Side-chain substitutions in a minibinder against PdeM

The target is the ligase-associated DNA damage response endonuclease PdeM from Balneolaceae.

Target sequence: MESVSNSKTITIRNEKWLLLSEKAVFWKSKEMLILCDLHLGKSGHFRKSGIPAPGRINSKNLERLSYLIDQFVPKNVLILGDLFHSSANREWFEFEEWLQKNSDTEFTLVTGNHDILHNTFYKAANFELHSELKIGPFLFVHDNGKATELPAGTTVVGGHIHPAVTLKGKGRQSLRFPAFIISDQRILLPAFGEFTGLHAIALNETDKAYALVEEHIISINS

Starting minibinder: SLEDFGKIPFTVTVLDKDGEQVDYDVTAYFGEYGNAEFEVDNGEISENPKLAELLEIIAKKWREKQ

Predicted starting complex, target first:
């Protein structure tokens, strides 16, 4: 019923996750929107023709996130690292203004290597910060390679590598799409931020891949 | 001919006219010179406009690789 564009409901660890073509997940039982690698400040170049657009400089990625918040009305937005591309205070002020417009939503950051802004900025915005965060059967991290040994029944959820799948045709040609890579042991989320690179993943026999083709989701058989 | 194409099976989830999710099992054949063909195992391309739209997007992207 709450279908946005195209989505795919999956069940993992007895939890229903709605995979979104917008490169995010809605976890309905927790009313939580989950995404990673927003990379604010990395969006492609503004091309200014000599006339600034005062007061309207927003990243396209914040507009995409606002759209999802409006559609799903999450209680919490969980960001799995790399919120900013670099340590730019200017991008923080733009983001802070955006947060004020979304003040009914709680925000949580699982920190990554590039999330180097001073904690006082996040605390002033009522942002929860974690180095890792366990909710039910899921351990949320930025980089799955940093996860320690965990109890049975735990799935590690992360991003960082910008996963993609490759559809190889005849000859040397191929198509590459961002993808969710899912197994009982781990979930890799595609990068939310546009203009990010893609890293092709070789699928294991137990992996399920959900590739994102514009507004569509396709399941790749392994 | 189909024998000369790279063969890629996948499942696509789209909405039907009632807003319910429906799955189609598709095999894509990506050939030379931008040729892409599709077989739908459990239906027809024409029965779901969203399925047709997706396959045209994939075909266009394949042509653009040439």
């Amino acid at each position: 019923m709450e279908s946005v564009s195209n989505s795919k409901t999956i069940t993992i660890r007895n939890e229903k996750w709605l995979l979104l073509s917008e490169k995010a997940v809605f976890w309905k039982s927790k009313e939580m929107l989950i995404l990673c690698d927003l990379h604010l400040g990395k969006s492609g170049h503004f091309r200014k023709s000599g006339i600034p657009a005062p007061g309207r400089i927003n990243s396209k990625n914040l507009e995409r996130l606002s759209y999802l918040i409006d559609q799903f009305v999450p209680k919490n937005v969980l960001i799995l690292g790399d919120l900013f591309h670099s340590s730019a205070n200017r991008e923080w002020f733009e983001f802070e203004e955006w947060l004020q417009k979304n003040s009914d939503t709680e925000f949580t950051l699982v920190t990554g290597n590039h999330d180097i802004l001073h904690n006082t900025f996040y605390k002033a915005a009522n942002f929860e910060l974690h180095s890792e965060l366990k909710i039910g059967p899921f351990l949320f991290v930025h980089d799955n390679g940093k996860a320690t040994e965990l109890p049975a029944g735990t799935t590690v959820v992360g991003g960082h590598i910008h996963p993609a799948v490759t559809l190889k045709g005849k000859g040397r040609q191929s198509l590459r799409f961002p993808a969710f890579i899912i197994s009982d042991q781990r979930i890799l989320l595609p990068a939310f931020g546009e203009f990010t690179g893609l890293h092709a993943i070789a699928l294991n026999e137990t992996d399920k891949a959900y590739a994102l083709v514009e507004e569509h989701i396709i399941s790749i058989n392994s | 001919s189909l024998e000369d194409f790279g063969k890629i099976p996948f499942t696509v989830t789209v909405l039907d006219k009632d807003g319910e999710q429906v799955d189609y099992d598709v095999t894509a054949y990506f050939g030379e010179y931008g040729n892409a063909e599709f077989e739908v195992d459990n239906g027809e391309i024409s029965e779901n406009p969203k399925l047709a739209e997706l396959l045209e997007i994939i075909a266009k992207k394949w042509r653009e690789k040439q």

All structures and outcomes here come from computation, and none has been measured experimentally.

1. When Phe5Ile and Thr13Lys are introduced into the starting binder, our first baseline, predicted binding weakens. Originally, loop residue Phe5 grazes target Lys170, while Thr13, in the first strand, packs and hydrogen-bonds with target Lys8. The variant cannot be placed reliably, so repulsion between the new lysine and Lys8 is only a plausible explanation. Neither substitution is kept.

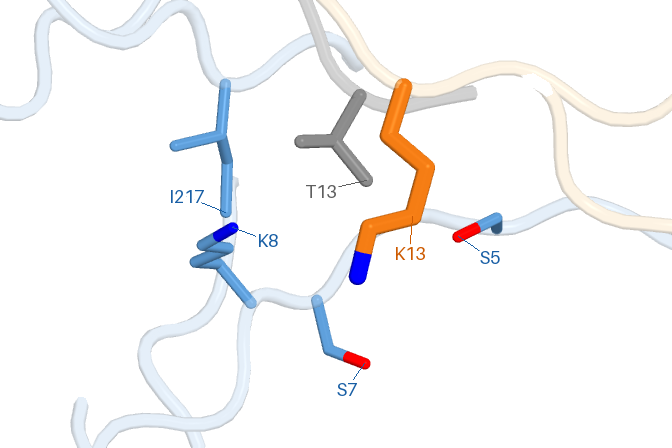
Thr13Lys near target Ser7, Lys8 and Ile217, with the old side chain gray, the new one orange and target residues blue. Only one of the repeated predictions is pictured each time, with dashes for its possible hydrogen bonds; only those that persist from model to model count as bonds in the text.

2. If you make Phe5Tyr and Ile8Val, predicted binding goes up. Binder Tyr5 has no stable partner on the target, and the smaller Val8, in the first strand, holds target Leu167 but lets go of Lys168. Binder Gln21 and Lys65 also lose hydrogen bonds, so the contacts do not explain the gain. Both substitutions enter the baseline.

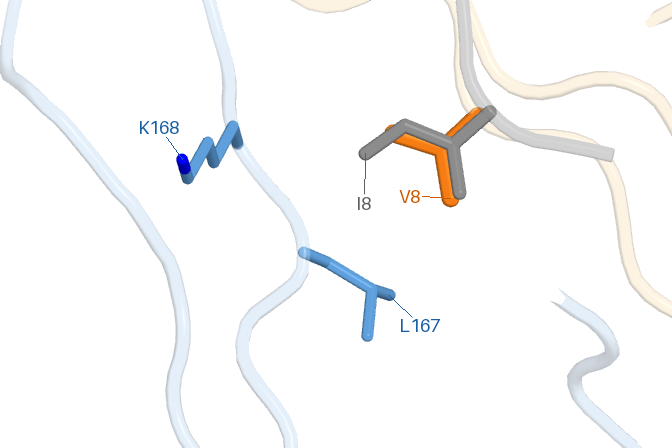
Ile8Val beside target Leu167 and Lys168.

3. In our computational screen, Lys61Ser with Lys65His is predicted to weaken binding. On the binder's helix, Lys61 lies against target Leu175 and Phe177 and forms a salt bridge with Glu214. Serine reaches only Leu175, which His65 touches much as Lys65 does. Losing lysine's length and charge at 61 is a likely cost, although binder Phe30 also loses its backbone hydrogen bond to target Lys170. The baseline stands.

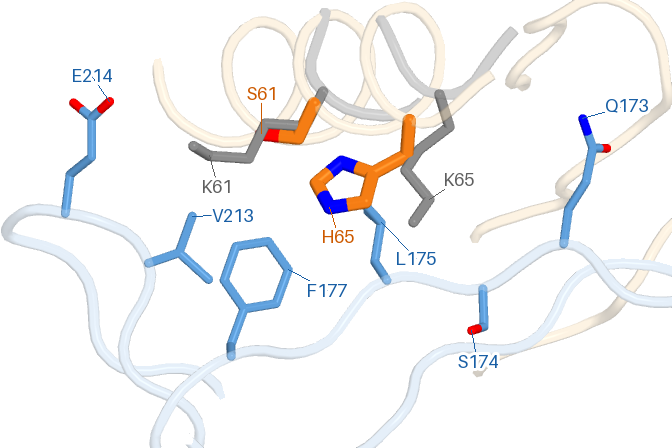
Lys61Ser and Lys65His near target Leu175, Phe177 and Glu214.

4. If Val12Leu and Lys50Asn are tested together, they are expected to come out far behind the baseline. There, Val12 in the first strand brushes target Ile217 and Ile218, and helical Lys50 rests on target His216. No dependable model of the new complex emerges. Leucine may crowd the target strand, or asparagine may be too short for His216. Both are dropped.

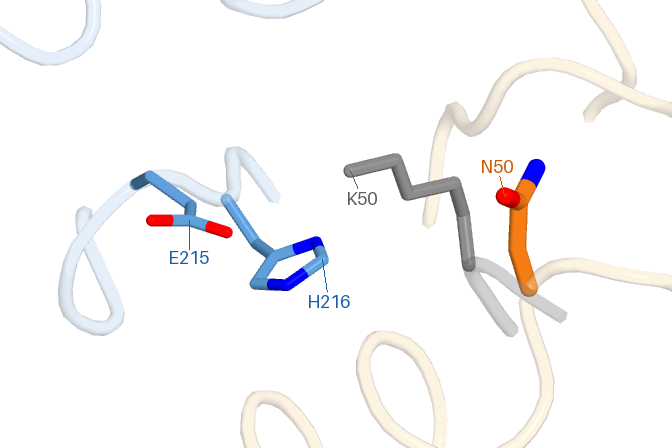
Lys50Asn, overlaid on the baseline pose, near target Glu215 and His216.

5. Checked in silico, Asp4Trp with Ile58Phe looks like a downgrade. The binder's loop loses the backbone hydrogen bond from position 4 to target Lys170. On the helix, Ile58 only skims target Leu175 and Val213, whereas phenylalanine packs against both, plus Leu167, Phe177 and Ile218. Binder Leu54 loses Ile218, however, suggesting that the ring displaces its neighbours. The pair is discarded.

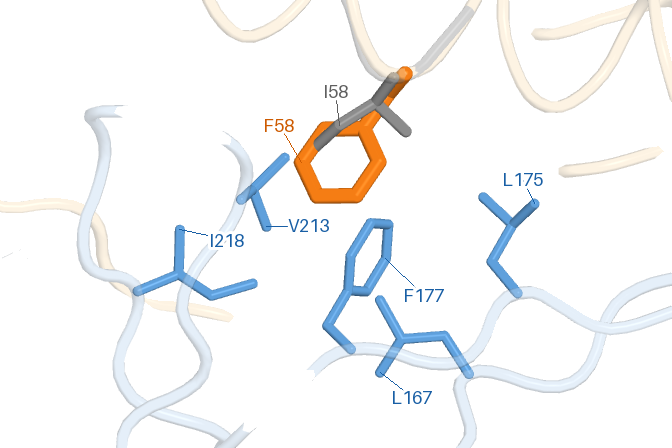
Ile58Phe among target Leu167, Leu175, Phe177, Val213 and Ile218.

6. When Asp23Glu and Ile57Trp are introduced, modelled binding is weakened. In the binder's second strand, the longer Glu23 turns a faint contact with target Lys8 into a salt bridge. Helical Trp57 spreads from target Glu214 onto Phe177 and Val213. Meanwhile, binder Lys61 loses packing against Phe177 and Glu214, and binder Thr13 its hydrogen bond to Lys8. The new contacts seem to compete with existing ones, and the baseline is retained.

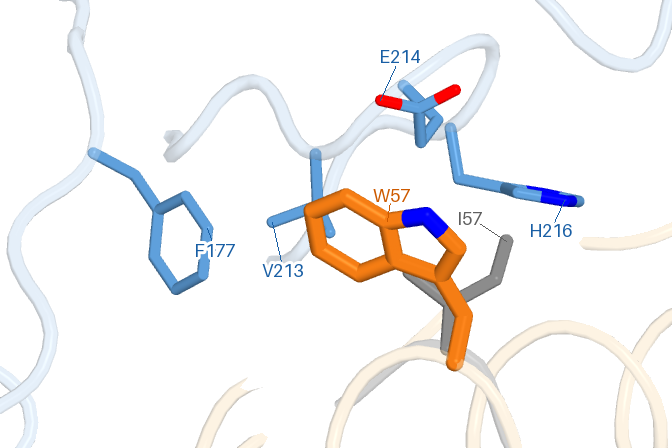
Ile57Trp beside target Phe177, Val213 and Glu214.

7. If you make Ile57Arg and Gln66Leu, predicted binding goes down. Arginine keeps isoleucine's packing against target Glu214 and adds salt bridges to Glu214 and Glu215. Leucine, at the binder's tail, cannot make glutamine's hydrogen bond to target Gln173, and binder Leu54 slips off target Ile218. Charged groups must shed water to pair, so the bridges may not repay these losses. Neither change stays.

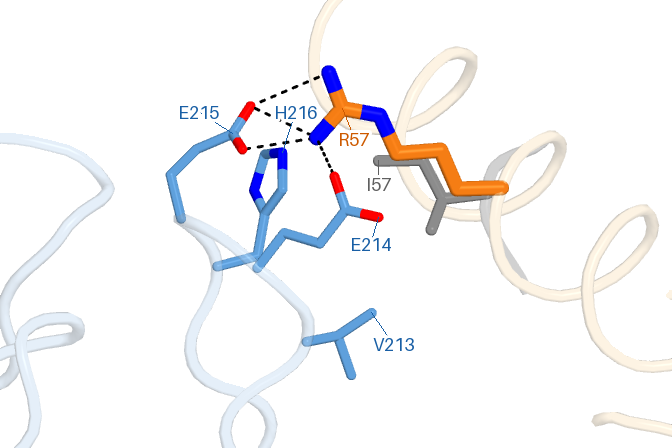
Ile57Arg near target Glu214 and Glu215.

8. In our screen, Gly6Asp with Trp62Phe is predicted to weaken binding greatly. In the first strand, Asp6 presses against target Gly169 and Lys170, which glycine hardly touches. Helical Trp62 covers target Gly169, Gln173, Ser174 and Leu175, but the smaller phenylalanine misses Ser174. Binder Phe30 also loses target Leu167 and Leu175, so either substitution may unsettle this aromatic patch. Both are rejected.

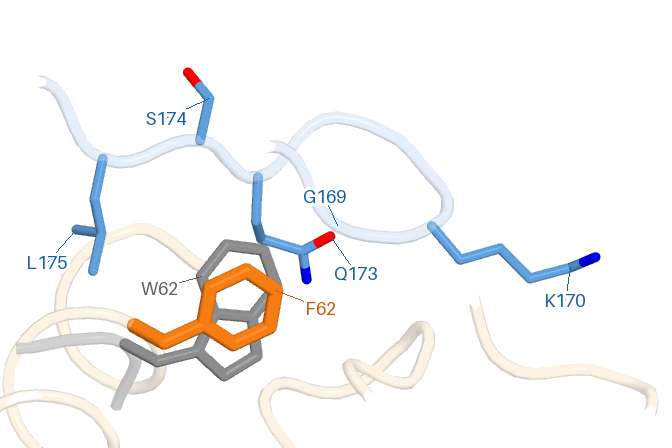
Trp62Phe beside target Gly169, Gln173, Ser174 and Leu175.

9. If Phe30Val and Trp62Met are tested, they are expected to trail the baseline by a wide margin. Phe30, in the binder's second strand, lies over target Leu167 and shares Gly169 and Leu175 with binder Trp62. Without these rings the model finds no convincing placement, probably because valine and methionine cannot cover so broad a surface. The baseline keeps both aromatics.

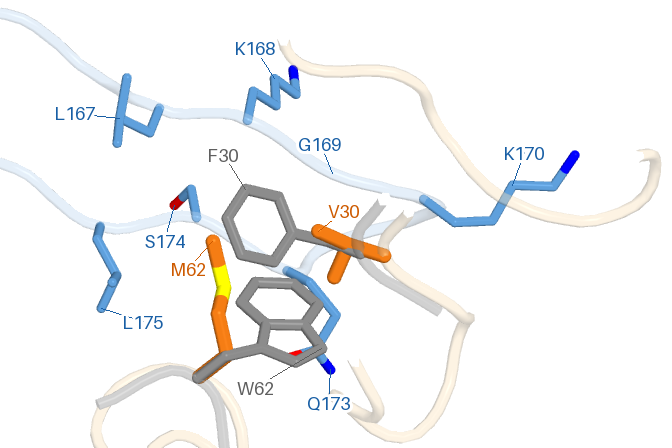
Phe30Val and Trp62Met near target Leu167, Gly169 and Leu175.

10. Checked in silico, Ile57Lys with Lys61Ile looks like a large downgrade. Lys57 adds salt bridges to target Glu214 and Glu215, while Ile61 retains target Leu175 and Phe177 but abandons Glu214. Binder Leu54 again loses target Ile218. A positive charge at 57 apparently cannot replace the one a helical turn away, and the swap is dropped.

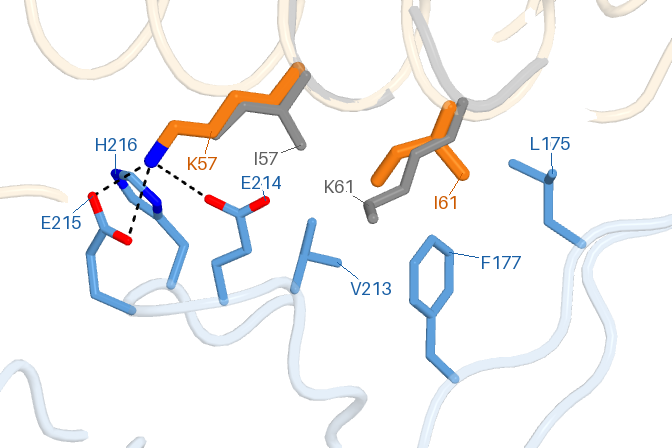
Ile57Lys and Lys61Ile near target Leu175, Phe177, Glu214 and Glu215.

11. When Ile57Met and Gln66His are introduced, computed binding is weaker. Methionine touches target Val213 as well as Glu214, while histidine rests against target Gln173 without glutamine's hydrogen bond. That missing bond, or the cost of ordering a flexible methionine, could outweigh the extra packing. The baseline is unchanged.

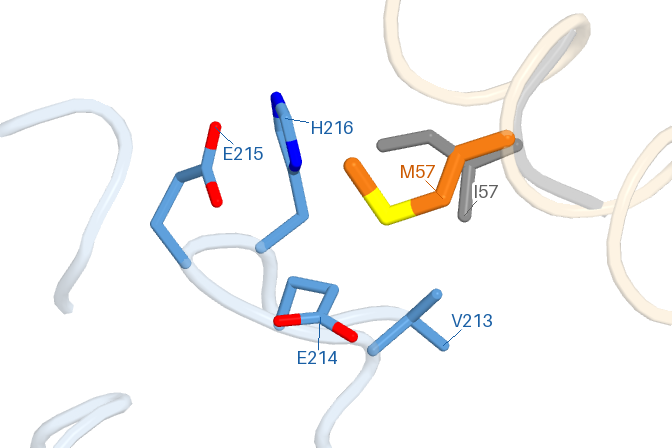
Ile57Met beside target Val213 and Glu214.

12. If you make Val8Phe and Phe10Gln, predicted binding falls steeply. Both sit in the binder's first strand. Phe8 adds target Ile220 to its contact with Leu167, and Gln10 still meets target Ile218, but binder Phe30 loses target Leu175. A polar amide probably suits Ile218 less well than a ring does, though bulk at position 8 may also hurt. Neither is carried forward.

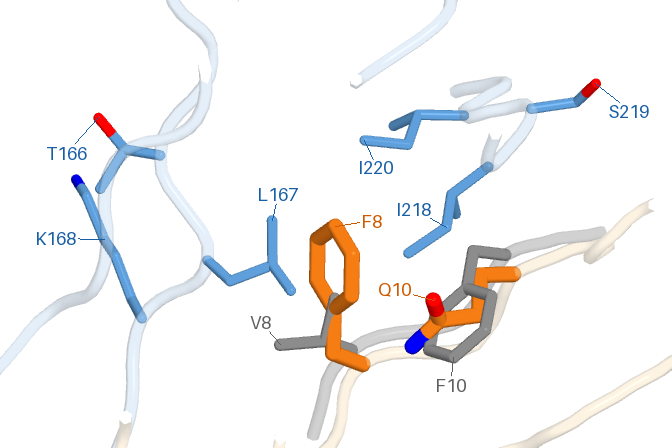
Val8Phe and Phe10Gln near target Leu167, Ile218 and Ile220.

13. In our screen, Leu54Asn with Ile58Tyr is predicted to weaken binding severely. On the baseline's helix, Leu54 nestles against target Val213, His216 and Ile218, with Ile58 lightly touching Leu175 and Val213. The variant has no trustworthy pose, but polar groups would plausibly be costly in this largely hydrophobic patch. Both substitutions are set aside.

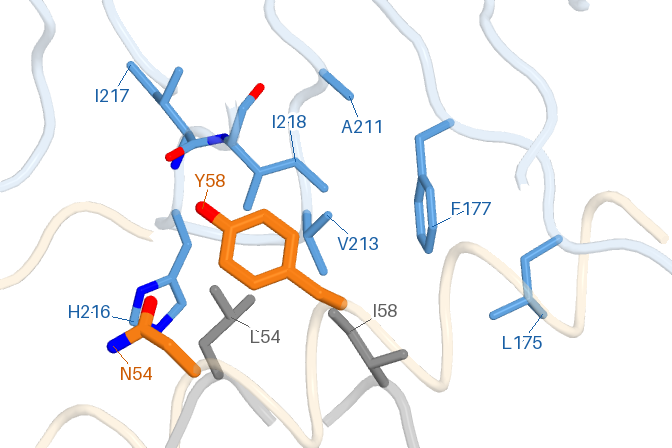
Leu54Asn and Ile58Tyr, overlaid on the baseline pose, near target Leu175, Val213, His216 and Ile218.

14. If Glu32Lys and Ile57Arg are tested, they are expected to finish behind the baseline. Glu32, in the second strand, packs against target Lys170, and lysine loses that contact, perhaps through charge repulsion. Arg57 gains a salt bridge to target Glu214, but binder Leu54 and Lys61 lose packing against target Ile218 and Glu214, respectively. Nothing from this round is kept.

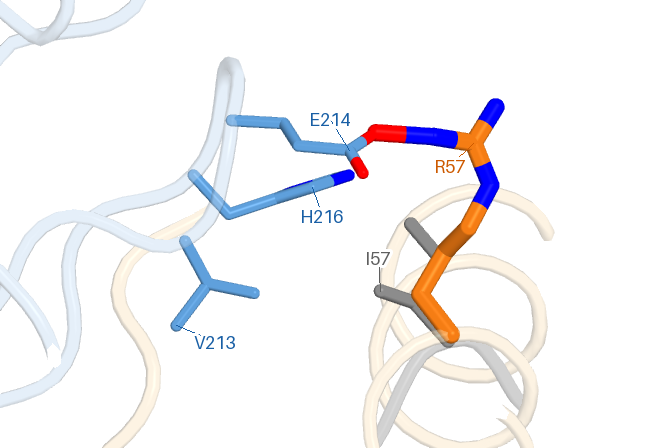
Ile57Arg beside target Val213, Glu214 and His216.

15. Checked in silico, Val12Ala with Lys60Arg looks like an upgrade. Helical Lys60 has no lasting target contact, whereas arginine forms a salt bridge with target Glu214. Ala12, like valine, only brushes target Ile217 and Ile218, but binder Thr13 gains a backbone hydrogen bond with Ile217, and binder Gln21 gains hydrogen bonds to target Ser7. The smaller alanine may let the strands draw closer, although this round cannot separate the two effects. Both substitutions join the baseline.

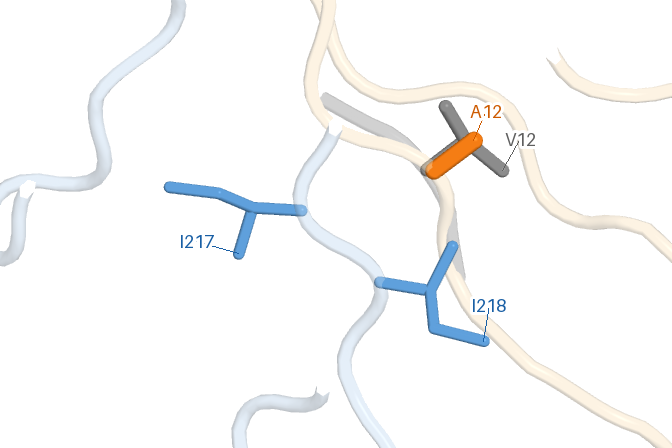
Val12Ala beside target Ile217 and Ile218.

16. When Phe10Asp and Phe30Trp are introduced into this new baseline, predicted binding is much weaker. Beforehand, binder Phe10 covers target Ile218, and Phe30 fits against target Leu167, Gly169 and Leu175. Afterwards, the binder's position is uncertain. Aspartate would put a charge on a nonpolar surface, and tryptophan may be too large for its site. Neither is adopted.

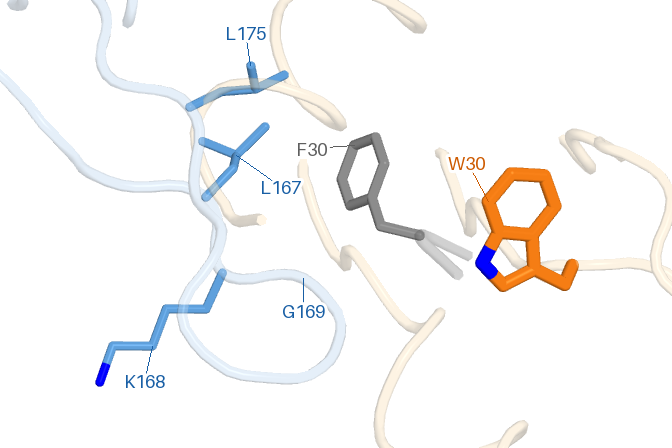
Phe30Trp, overlaid on the baseline pose, near target Leu167, Gly169 and Leu175.

The best design carries Phe5Tyr, Ile8Val, Val12Ala and Lys60Arg. It is predicted to bind far better than the start, and its interface is modelled with confidence.

Final sequence: SLEDYGKVPFTATVLDKDGEQVDYDVTAYFGEYGNAEFEVDNGEISENPKLAELLEIIARKWREKQ

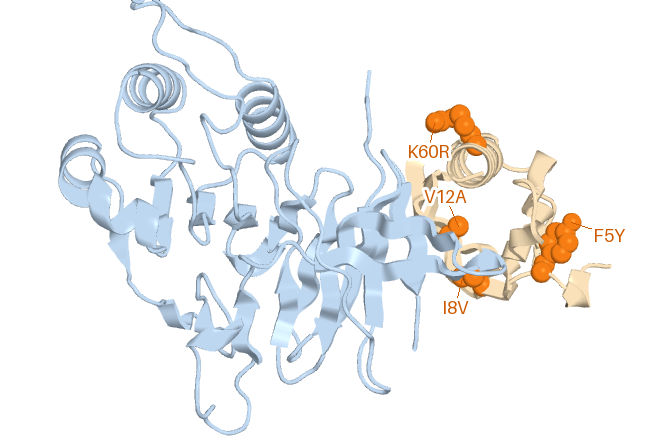
The final complex, with the target pale blue, the binder pale orange and side chains that differ from the start as orange spheres.

Against this target, the predictions favor a hydrophobic centre edged by backbone hydrogen bonds. Binder Phe10 and Leu54 cover target Ile218, compact Val8 meets target Leu167, and the rings of Phe30 and Trp62 lie over target Gly169 and Leu175. The backbones of binder Thr11, Thr13 and Phe30 pair with target Ser219, Ile217 and Lys170, respectively, and a small side chain seems to suit binder position 12. Long, positive side chains at binder positions 60 and 61 engage target Glu214, with isoleucine retained at 57.

Because the substitutions come in pairs, individual preferences remain inferences. The predictions argue against polar residues at binder positions 10 and 54, resizing the aromatics at 30 and 62, adding bulk at 8, 12 or 58, and placing lysine opposite target Lys8 or Lys170. They also disfavor new contacts that come at the expense of the packing made by binder Phe30, Leu54 and Lys61.